An antibody Fv against a Lachnospiraceae mRNA interferase

One loop glutamate stands out at this site, because both chains of the starting antibody converge on it. It belongs to an mRNA interferase from an unclassified member of the Lachnospiraceae, and the sequence used may be a single domain of that protein. All structures and binding effects here are computed, not measured.

Target: MIETGGIYHISQNELPTGHEIWSNRPGIVISSNESLQTEGTVKIVYVSSKDRNRPNSVRISDKSFFHKNRGKKYREHIALCSQIHTVDKCRLESFYGKVSGKELKEIESAVKQTLF

Starting Fv: VH: QVQLQQPGAELVRPGASVKLSCKASGYTPTAIVSNWFKQRPDQGLEWIGRILLHFGQTHYNQKFKDKAILTVDRSSSTAYMQLSSLTSEDSAVYYCTRRIYYYEDDRIEDYWGQGTSVTVSS VL: DVVMTQTPLSLPVSLGDQASISCRSSQTLLYGNGNTDLHWYLQKPGQSPKLLIYKVSNLASGVPDRFSGSGSGTDFTLKISRVEAEDLGVYFCSQYIGYSITFGGGTKLEIK

In silico complex, binder last:
């Protein structure tokens, strides 16, 4: 199910042609559940392991992601809340997990500070 | 393990329509998109389109936008493709697929149905 | 649309031979994040295609290490170090993005 706070793989939109933000990584859905029912697009923030010193970043617990007990070393999960993206629903691929209620509130606060 | 069940064959007349099914079983909550492909004998694969299984939102290859309609029955975990105005050019094997990305190791798995052979015969 | 061109169309081999299959895209597949969604499939007679290599060089689950993939940009190669009978079939390269998926025309690996 696609829902607010859900974490999904976000596929490439197009081949590189300019200013589009690069994808093929996790995105957290920040659209309301109401808008998810009616719109062909969703609002997301990307999760990164390599960006640093970005304002309004929120750490996401590794426990918020589905794991198949593979014993792989986990990476950092940083929600880049200063960069809000609108993506077509067709770019959502596999479901990766869901942020906690606490994490969702932190994301909402960080997004609010970016907008106002 | 995801398994995708497709009927083996469909025999149809020119000008008719056919509705092909693809039922998923096994662990499916992580696969939220289904893609469809066409393969004619001794030819490559053509992508028809994709459907977002939860909302039914579709995206089509422009070549197939007037030929194929993708739908989903969420209650039965079944995706459908309806092909209309059938001609001999539509005789092919049609596959449904689901792709799963695994975040922990960036691994990809593809699951393919066995395909439905559609024969358009006058 | 991105056109994927494979060569050769037919590749006759003896068991134990090394085999090499080429795939060329009409546009670069190098993304700014370093990912390239170039994949290889094997379709054995009477079966559906199965993922063999994903993102240029990563072996899919259960694929033996005699298979390897390489390449960047527009030119990609699948290699088999020693062909076995189970490797016979048609090989396809593909590029995959959420709204555009295209395949090469295929390369049939068959016994001389």

Binder residues carry H: or L: for the heavy or light chain, and target residues have no prefix. Numbering runs sequentially along each chain, not by an antibody scheme. The glutamate is E93, which forms a salt bridge with H:R50 and a hydrogen bond with L:Y96. The starting design serves as the best design so far until a variant beats it.

The first trial is H:L52->F in CDR-H2, where the leucine rests against I2 and K89. Predicted binding shows a loss relative to the starting design. The phenylalanine keeps K89 and reaches C90 and L92 but leaves I2. The rigid ring probably fits the space beside I2 less well than the branched leucine, which stays.

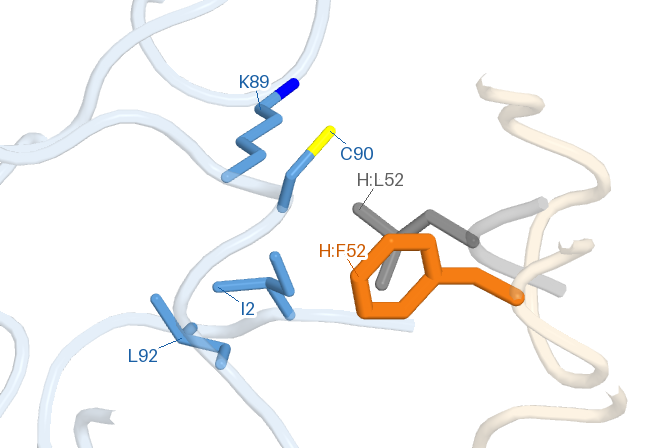
H:L52->F with I2, K89, C90 and L92, showing the old side chain in gray, the new one in orange and target residues in blue. Each close-up shows one of several predicted models, with close polar atoms joined by dashes; a bond that most other predictions lack is treated as absent in the text.

In the same loop, the binder is changed by H:F55->L, replacing a ring that spans I2, L36, Q37 and K89. What follows for predicted binding is impairment. Leucine covers only I2 and K89, and nearby contacts rearrange, with H:L52 and H:Q57 both leaving K89. The likely cost is surface given up with no new polar interaction in return. The swap is dropped.

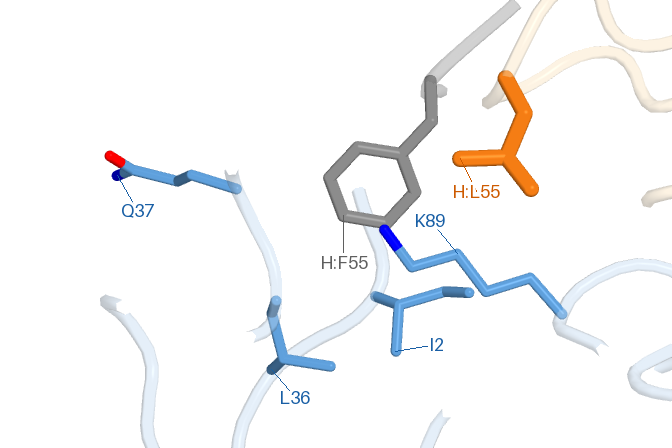
H:F55->L with target residues I2, L36, Q37 and K89.

The next trial combines H:F55->W, at that same ring, with H:Y101->D in CDR-H3. The tyrosine lies against H9, E93, S94 and Y96, and its backbone hydrogen-bonds to S94. With these swaps, the binder is predicted to bind far less tightly. The complex cannot be modelled reliably, so there are no new contacts to read. An aspartate would strip away aromatic surface and put negative charge near E93, while tryptophan may be too bulky, but the two effects cannot be separated. Neither swap is kept.

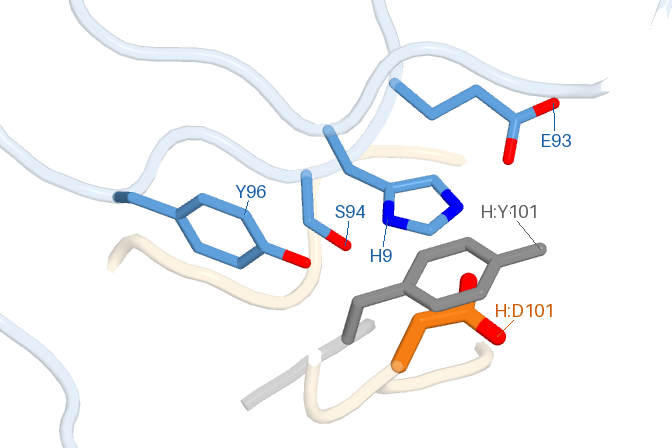
H:Y101->D with target residues H9, E93, S94 and Y96.

H:R107->D reverses the charge of a CDR-H3 residue that makes no lasting contact with the target. For this variant, the predicted result is parity with the best design so far. The aspartate forms a salt bridge with K68, while L:D37 loses its hydrogen bond to N24. The new charge pair alone is apparently not enough, perhaps because water competes for it, and the arginine remains.

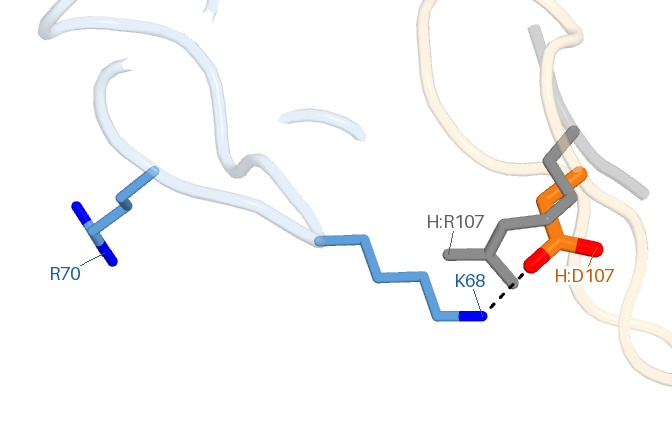
H:R107->D with target residues K68 and R70.

The binder is next changed by H:T30->Q in CDR-H1 and L:G32->S in CDR-L1. The threonine touches F66 and shares a backbone hydrogen bond with F95, whereas the glycine has no consistent partner. What follows is an enhancement of predicted binding. Glutamine keeps the F95 bond but not the F66 contact, and serine only grazes G18 and E20. Elsewhere, H:I32 gains S94, new hydrogen bonds join H:R50 to the L92 backbone and L:N33 to Q12, and the L:D37 bond to N24 is lost. The gain may come from a small resettling of the loops, and neither swap can be credited alone. Both are carried forward.

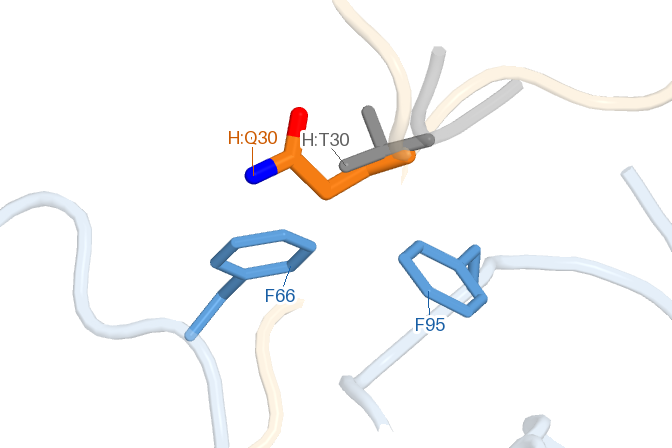
H:T30->Q with target residues F66 and F95.

L:I97->Y alters a CDR-L3 residue that now sits against E14 and P16. With this swap, the binder is predicted to bind about as tightly. Tyrosine retains only E14, and neighbouring L:Y31 loses its hold on N13 and P16. These contacts seem to count for little, and isoleucine is retained.

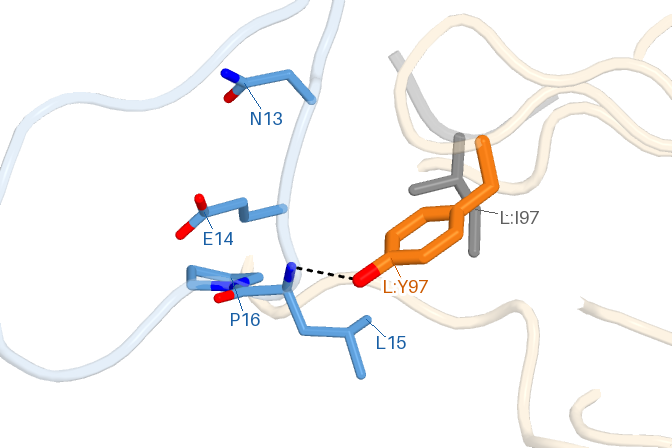
L:I97->Y with target residues N13, E14, L15 and P16.

H:P29->F replaces a CDR-H1 proline that just brushes F95. The predicted result is a large loss relative to the best design so far. The phenylalanine finds no regular partner, H:I32 leaves S94, and the hydrogen bonds to L92 and Q12 disappear. Those changes hardly explain so large a drop. Proline restricts the backbone, so it may be holding the loop in shape for positions H:30 and H:32. It stays.

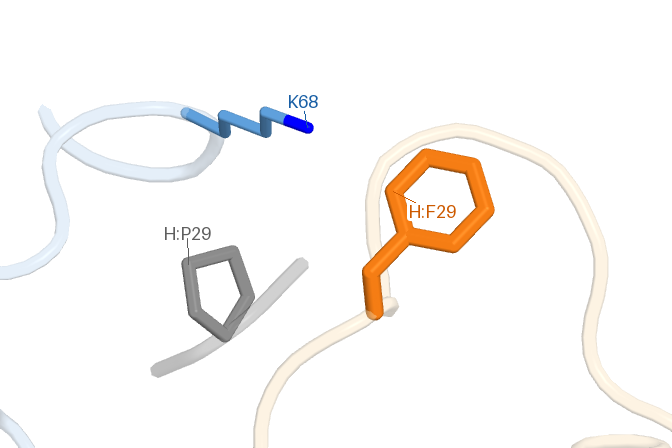
H:P29->F with target residue K68, the old binder laid onto the new pose.

Another trial changes the binder by H:T58->M in CDR-H2 and L:N33->L in CDR-L1. The threonine is in marginal contact with C90, and the asparagine hydrogen-bonds to Q12 and the S23 backbone. No net effect on binding is predicted. Methionine is just as marginal at C90, while leucine gives up the hydrogen bonds and only skims R25. Unless the swaps offset each other, those bonds are probably worth little more than bonds to water. Neither swap is adopted.

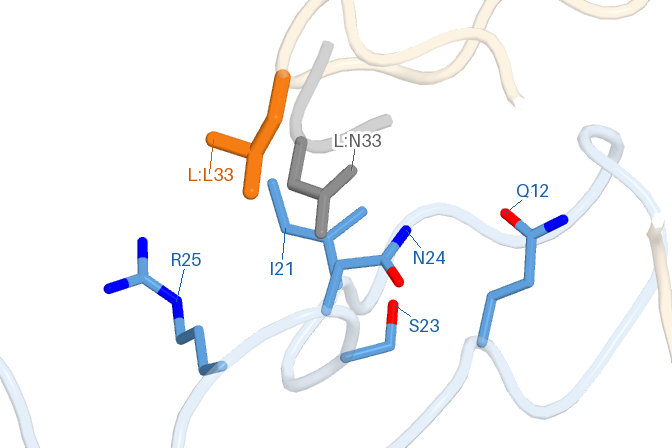
L:N33->L with target residues Q12, I21, S23, N24 and R25.

H:I32->F in CDR-H1 comes together with H:Y102->F in CDR-H3. The isoleucine nestles among Y8, L92, E93 and S94, and the tyrosine leans on K68. With this pair, the binder is expected to bind less tightly. H:F32 adds I2, F95 and a backbone hydrogen bond with E93 but loses S94, and H:Y101 also parts from E93. H:F102 leaves K68 and is only faintly in touch with Y96. The ring at H:32 may crowd its neighbours, or the lost K68 contact may matter, and the trial cannot say which. Both swaps are dropped.

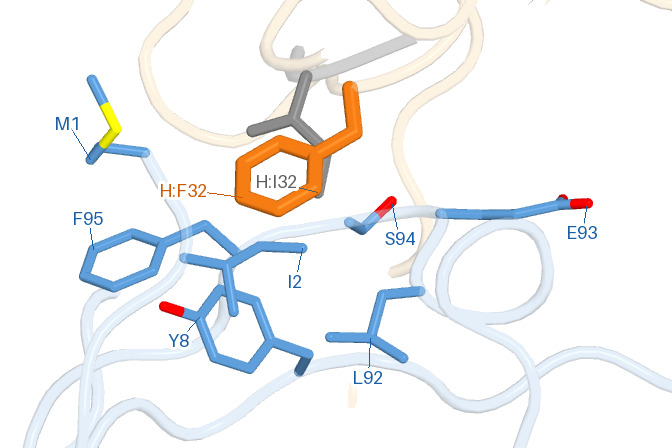
H:I32->F with target residues M1, I2, Y8, L92, E93, S94 and F95.

H:Y103->L replaces a CDR-H3 tyrosine that contacts P26, F65, R75, H77 and Y96, with hydrogen bonds involving R75 and H77. The computed result is parity with the best design so far. Leucine keeps P26, F65 and Y96 and loses the rest, which suggests that covering this nonpolar patch is the position's main job. With nothing gained, tyrosine stays.

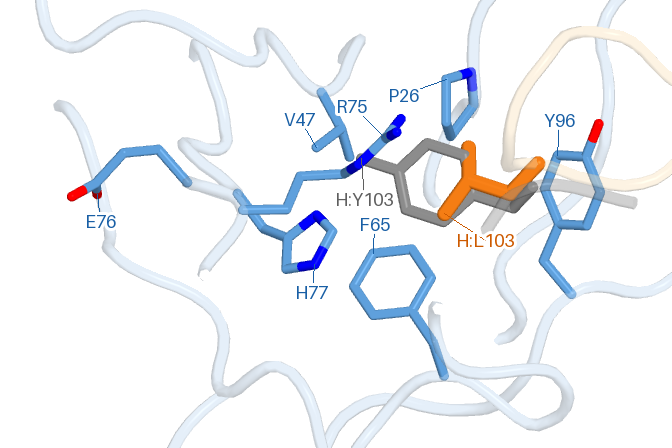
H:Y103->L with target residues P26, V47, F65, R75, E76, H77 and Y96.

The binder is then changed by H:F55->D, at a ring that in the current model touches only I2. Predicted binding shows no net change. Aspartate forms a salt bridge with K89, and H:H54 and L:S32 gain hydrogen bonds to the backbones of M1 and E20. These polar gains plausibly repay the lost ring in a way the earlier leucine could not, although the ring also has less contact to lose here. Phenylalanine is kept.

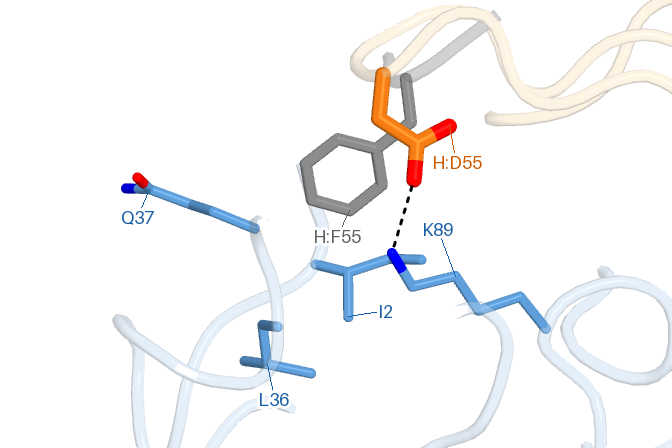
H:F55->D with target residues I2, L36, Q37 and K89.

L:N35->P removes a CDR-L1 asparagine that lies against Q12 and hydrogen-bonds to N24. With this swap, the modelled binder holds the target about as tightly. Proline is only lightly in contact with N24, but L:D37 regains its hydrogen bond to that residue, and L:N33 loses its bond to Q12. This polar region seems able to trade partners at little cost. The swap is not adopted.

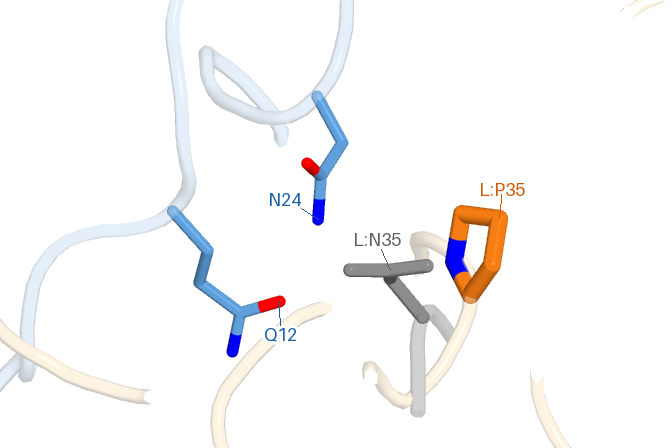
L:N35->P with target residues Q12 and N24.

H:I32->L revisits the isoleucine set among Y8, L92, E93 and S94. The predicted result is a gain over the best design so far. Leucine keeps all of these, adds F95 and forms a backbone hydrogen bond with E93. Moving the branch one carbon outward probably lets the backbone approach the target. Phenylalanine makes the same bond but loses S94, so leucine may offer that approach without the bulk. The H:R50 bond to L92 and the L:N33 bond to Q12 are lost, suggesting that neither is essential. The swap is carried forward.

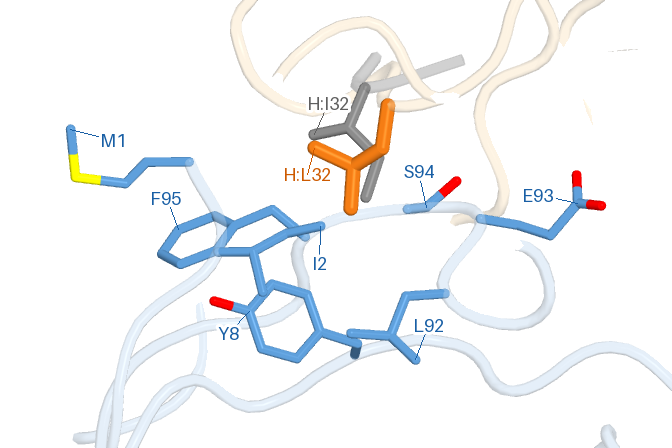
H:I32->L with target residues M1, I2, Y8, L92, E93, S94 and F95.

The binder is changed by H:R107->E, where the arginine now sits close to the similarly positive K68. What follows for computed binding is enhancement. Glutamate lies along K68 and forms a salt bridge with it, while H:Y102 gains F66 and H:E104 shifts from K68 and N69 to H67. Repulsion has probably become attraction. The earlier aspartate also makes the bridge yet brings no gain, so the longer side chain may matter, as may the fact that the arginine shows no close approach to K68 in that earlier design. This swap is kept.

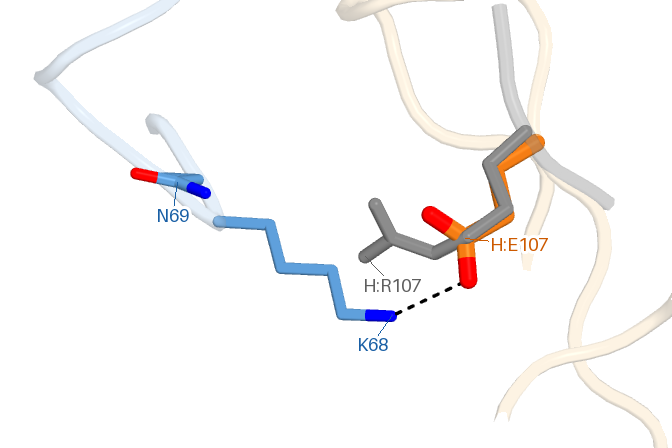
H:R107->E with target residues K68 and N69.

H:Y102->H in CDR-H3 is paired with L:Y96->R in CDR-L3. The heavy-chain tyrosine touches F66 and K68, and the light-chain tyrosine lies against E93 and hydrogen-bonds to it. With these swaps, the binder is predicted to bind about as tightly. Histidine keeps only K68, and arginine forms a salt bridge with E93. A second positive partner may add little to a glutamate already paired with H:R50, or a gain there may be cancelled at F66. Neither swap is kept.

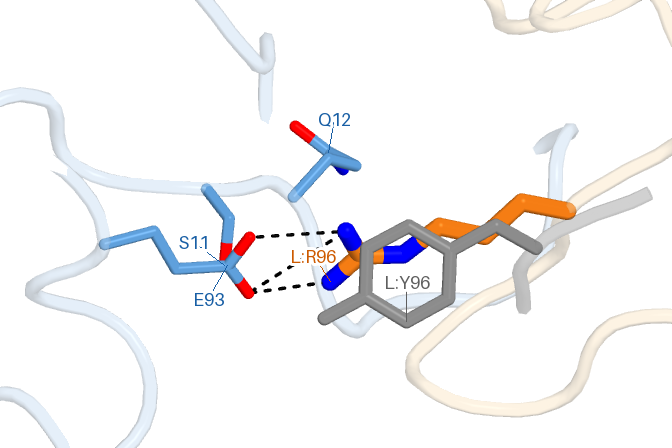
L:Y96->R with target residues S11, Q12 and E93.

The best design overall carries H:T30->Q, H:I32->L, H:R107->E and L:G32->S. It is predicted to bind far better than the starting design, and its interface is modelled with confidence.

Final Fv: VH: QVQLQQPGAELVRPGASVKLSCKASGYTPQALVSNWFKQRPDQGLEWIGRILLHFGQTHYNQKFKDKAILTVDRSSSTAYMQLSSLTSEDSAVYYCTRRIYYYEDDEIEDYWGQGTSVTVSS VL: DVVMTQTPLSLPVSLGDQASISCRSSQTLLYSNGNTDLHWYLQKPGQSPKLLIYKVSNLASGVPDRFSGSGSGTDFTLKISRVEAEDLGVYFCSQYIGYSITFGGGTKLEIK

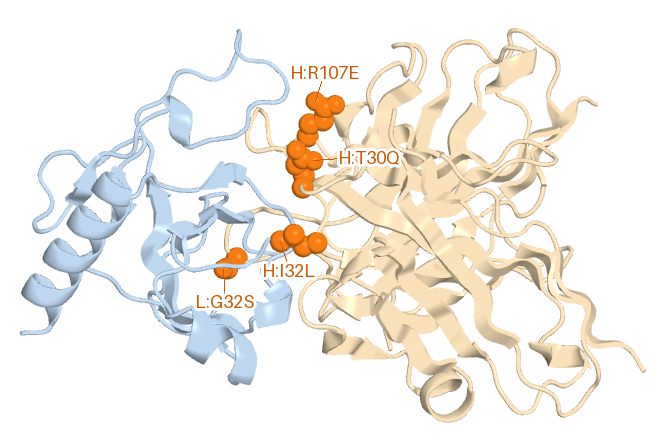
The whole final complex, with the target in pale blue, the binder in pale orange and the side chains that differ from the start as orange spheres.

The predictions favor a binder built around the target's L92 to F95 stretch. That means leucine at H:32, backbone hydrogen bonds from H:30 to F95 and from H:32 to E93, and proline at H:29, probably to shape the loop. H:Q30 and L:S32 are supported only as a pair. E93 keeps a positive partner at H:50 and a hydrogen-bond donor at L:96, with tyrosine alongside at H:101, though the importance of these residues is not tested in isolation. Near K68, the preferred residue is glutamate at H:107. Around I2 and K89, the models favor leucine at H:52 and either phenylalanine or a lysine-pairing aspartate at H:55. The P26, F65 and Y96 patch accepts tyrosine or leucine at H:103, and the light-chain positions L:33, L:35 and L:97 appear tolerant.

The swaps to avoid, on these predictions, are phenylalanine at H:29 or H:52 and leucine at H:55, along with the combinations of H:W55 with H:D101 and H:F32 with H:F102. Positive charge beside K68 also looks unfavorable.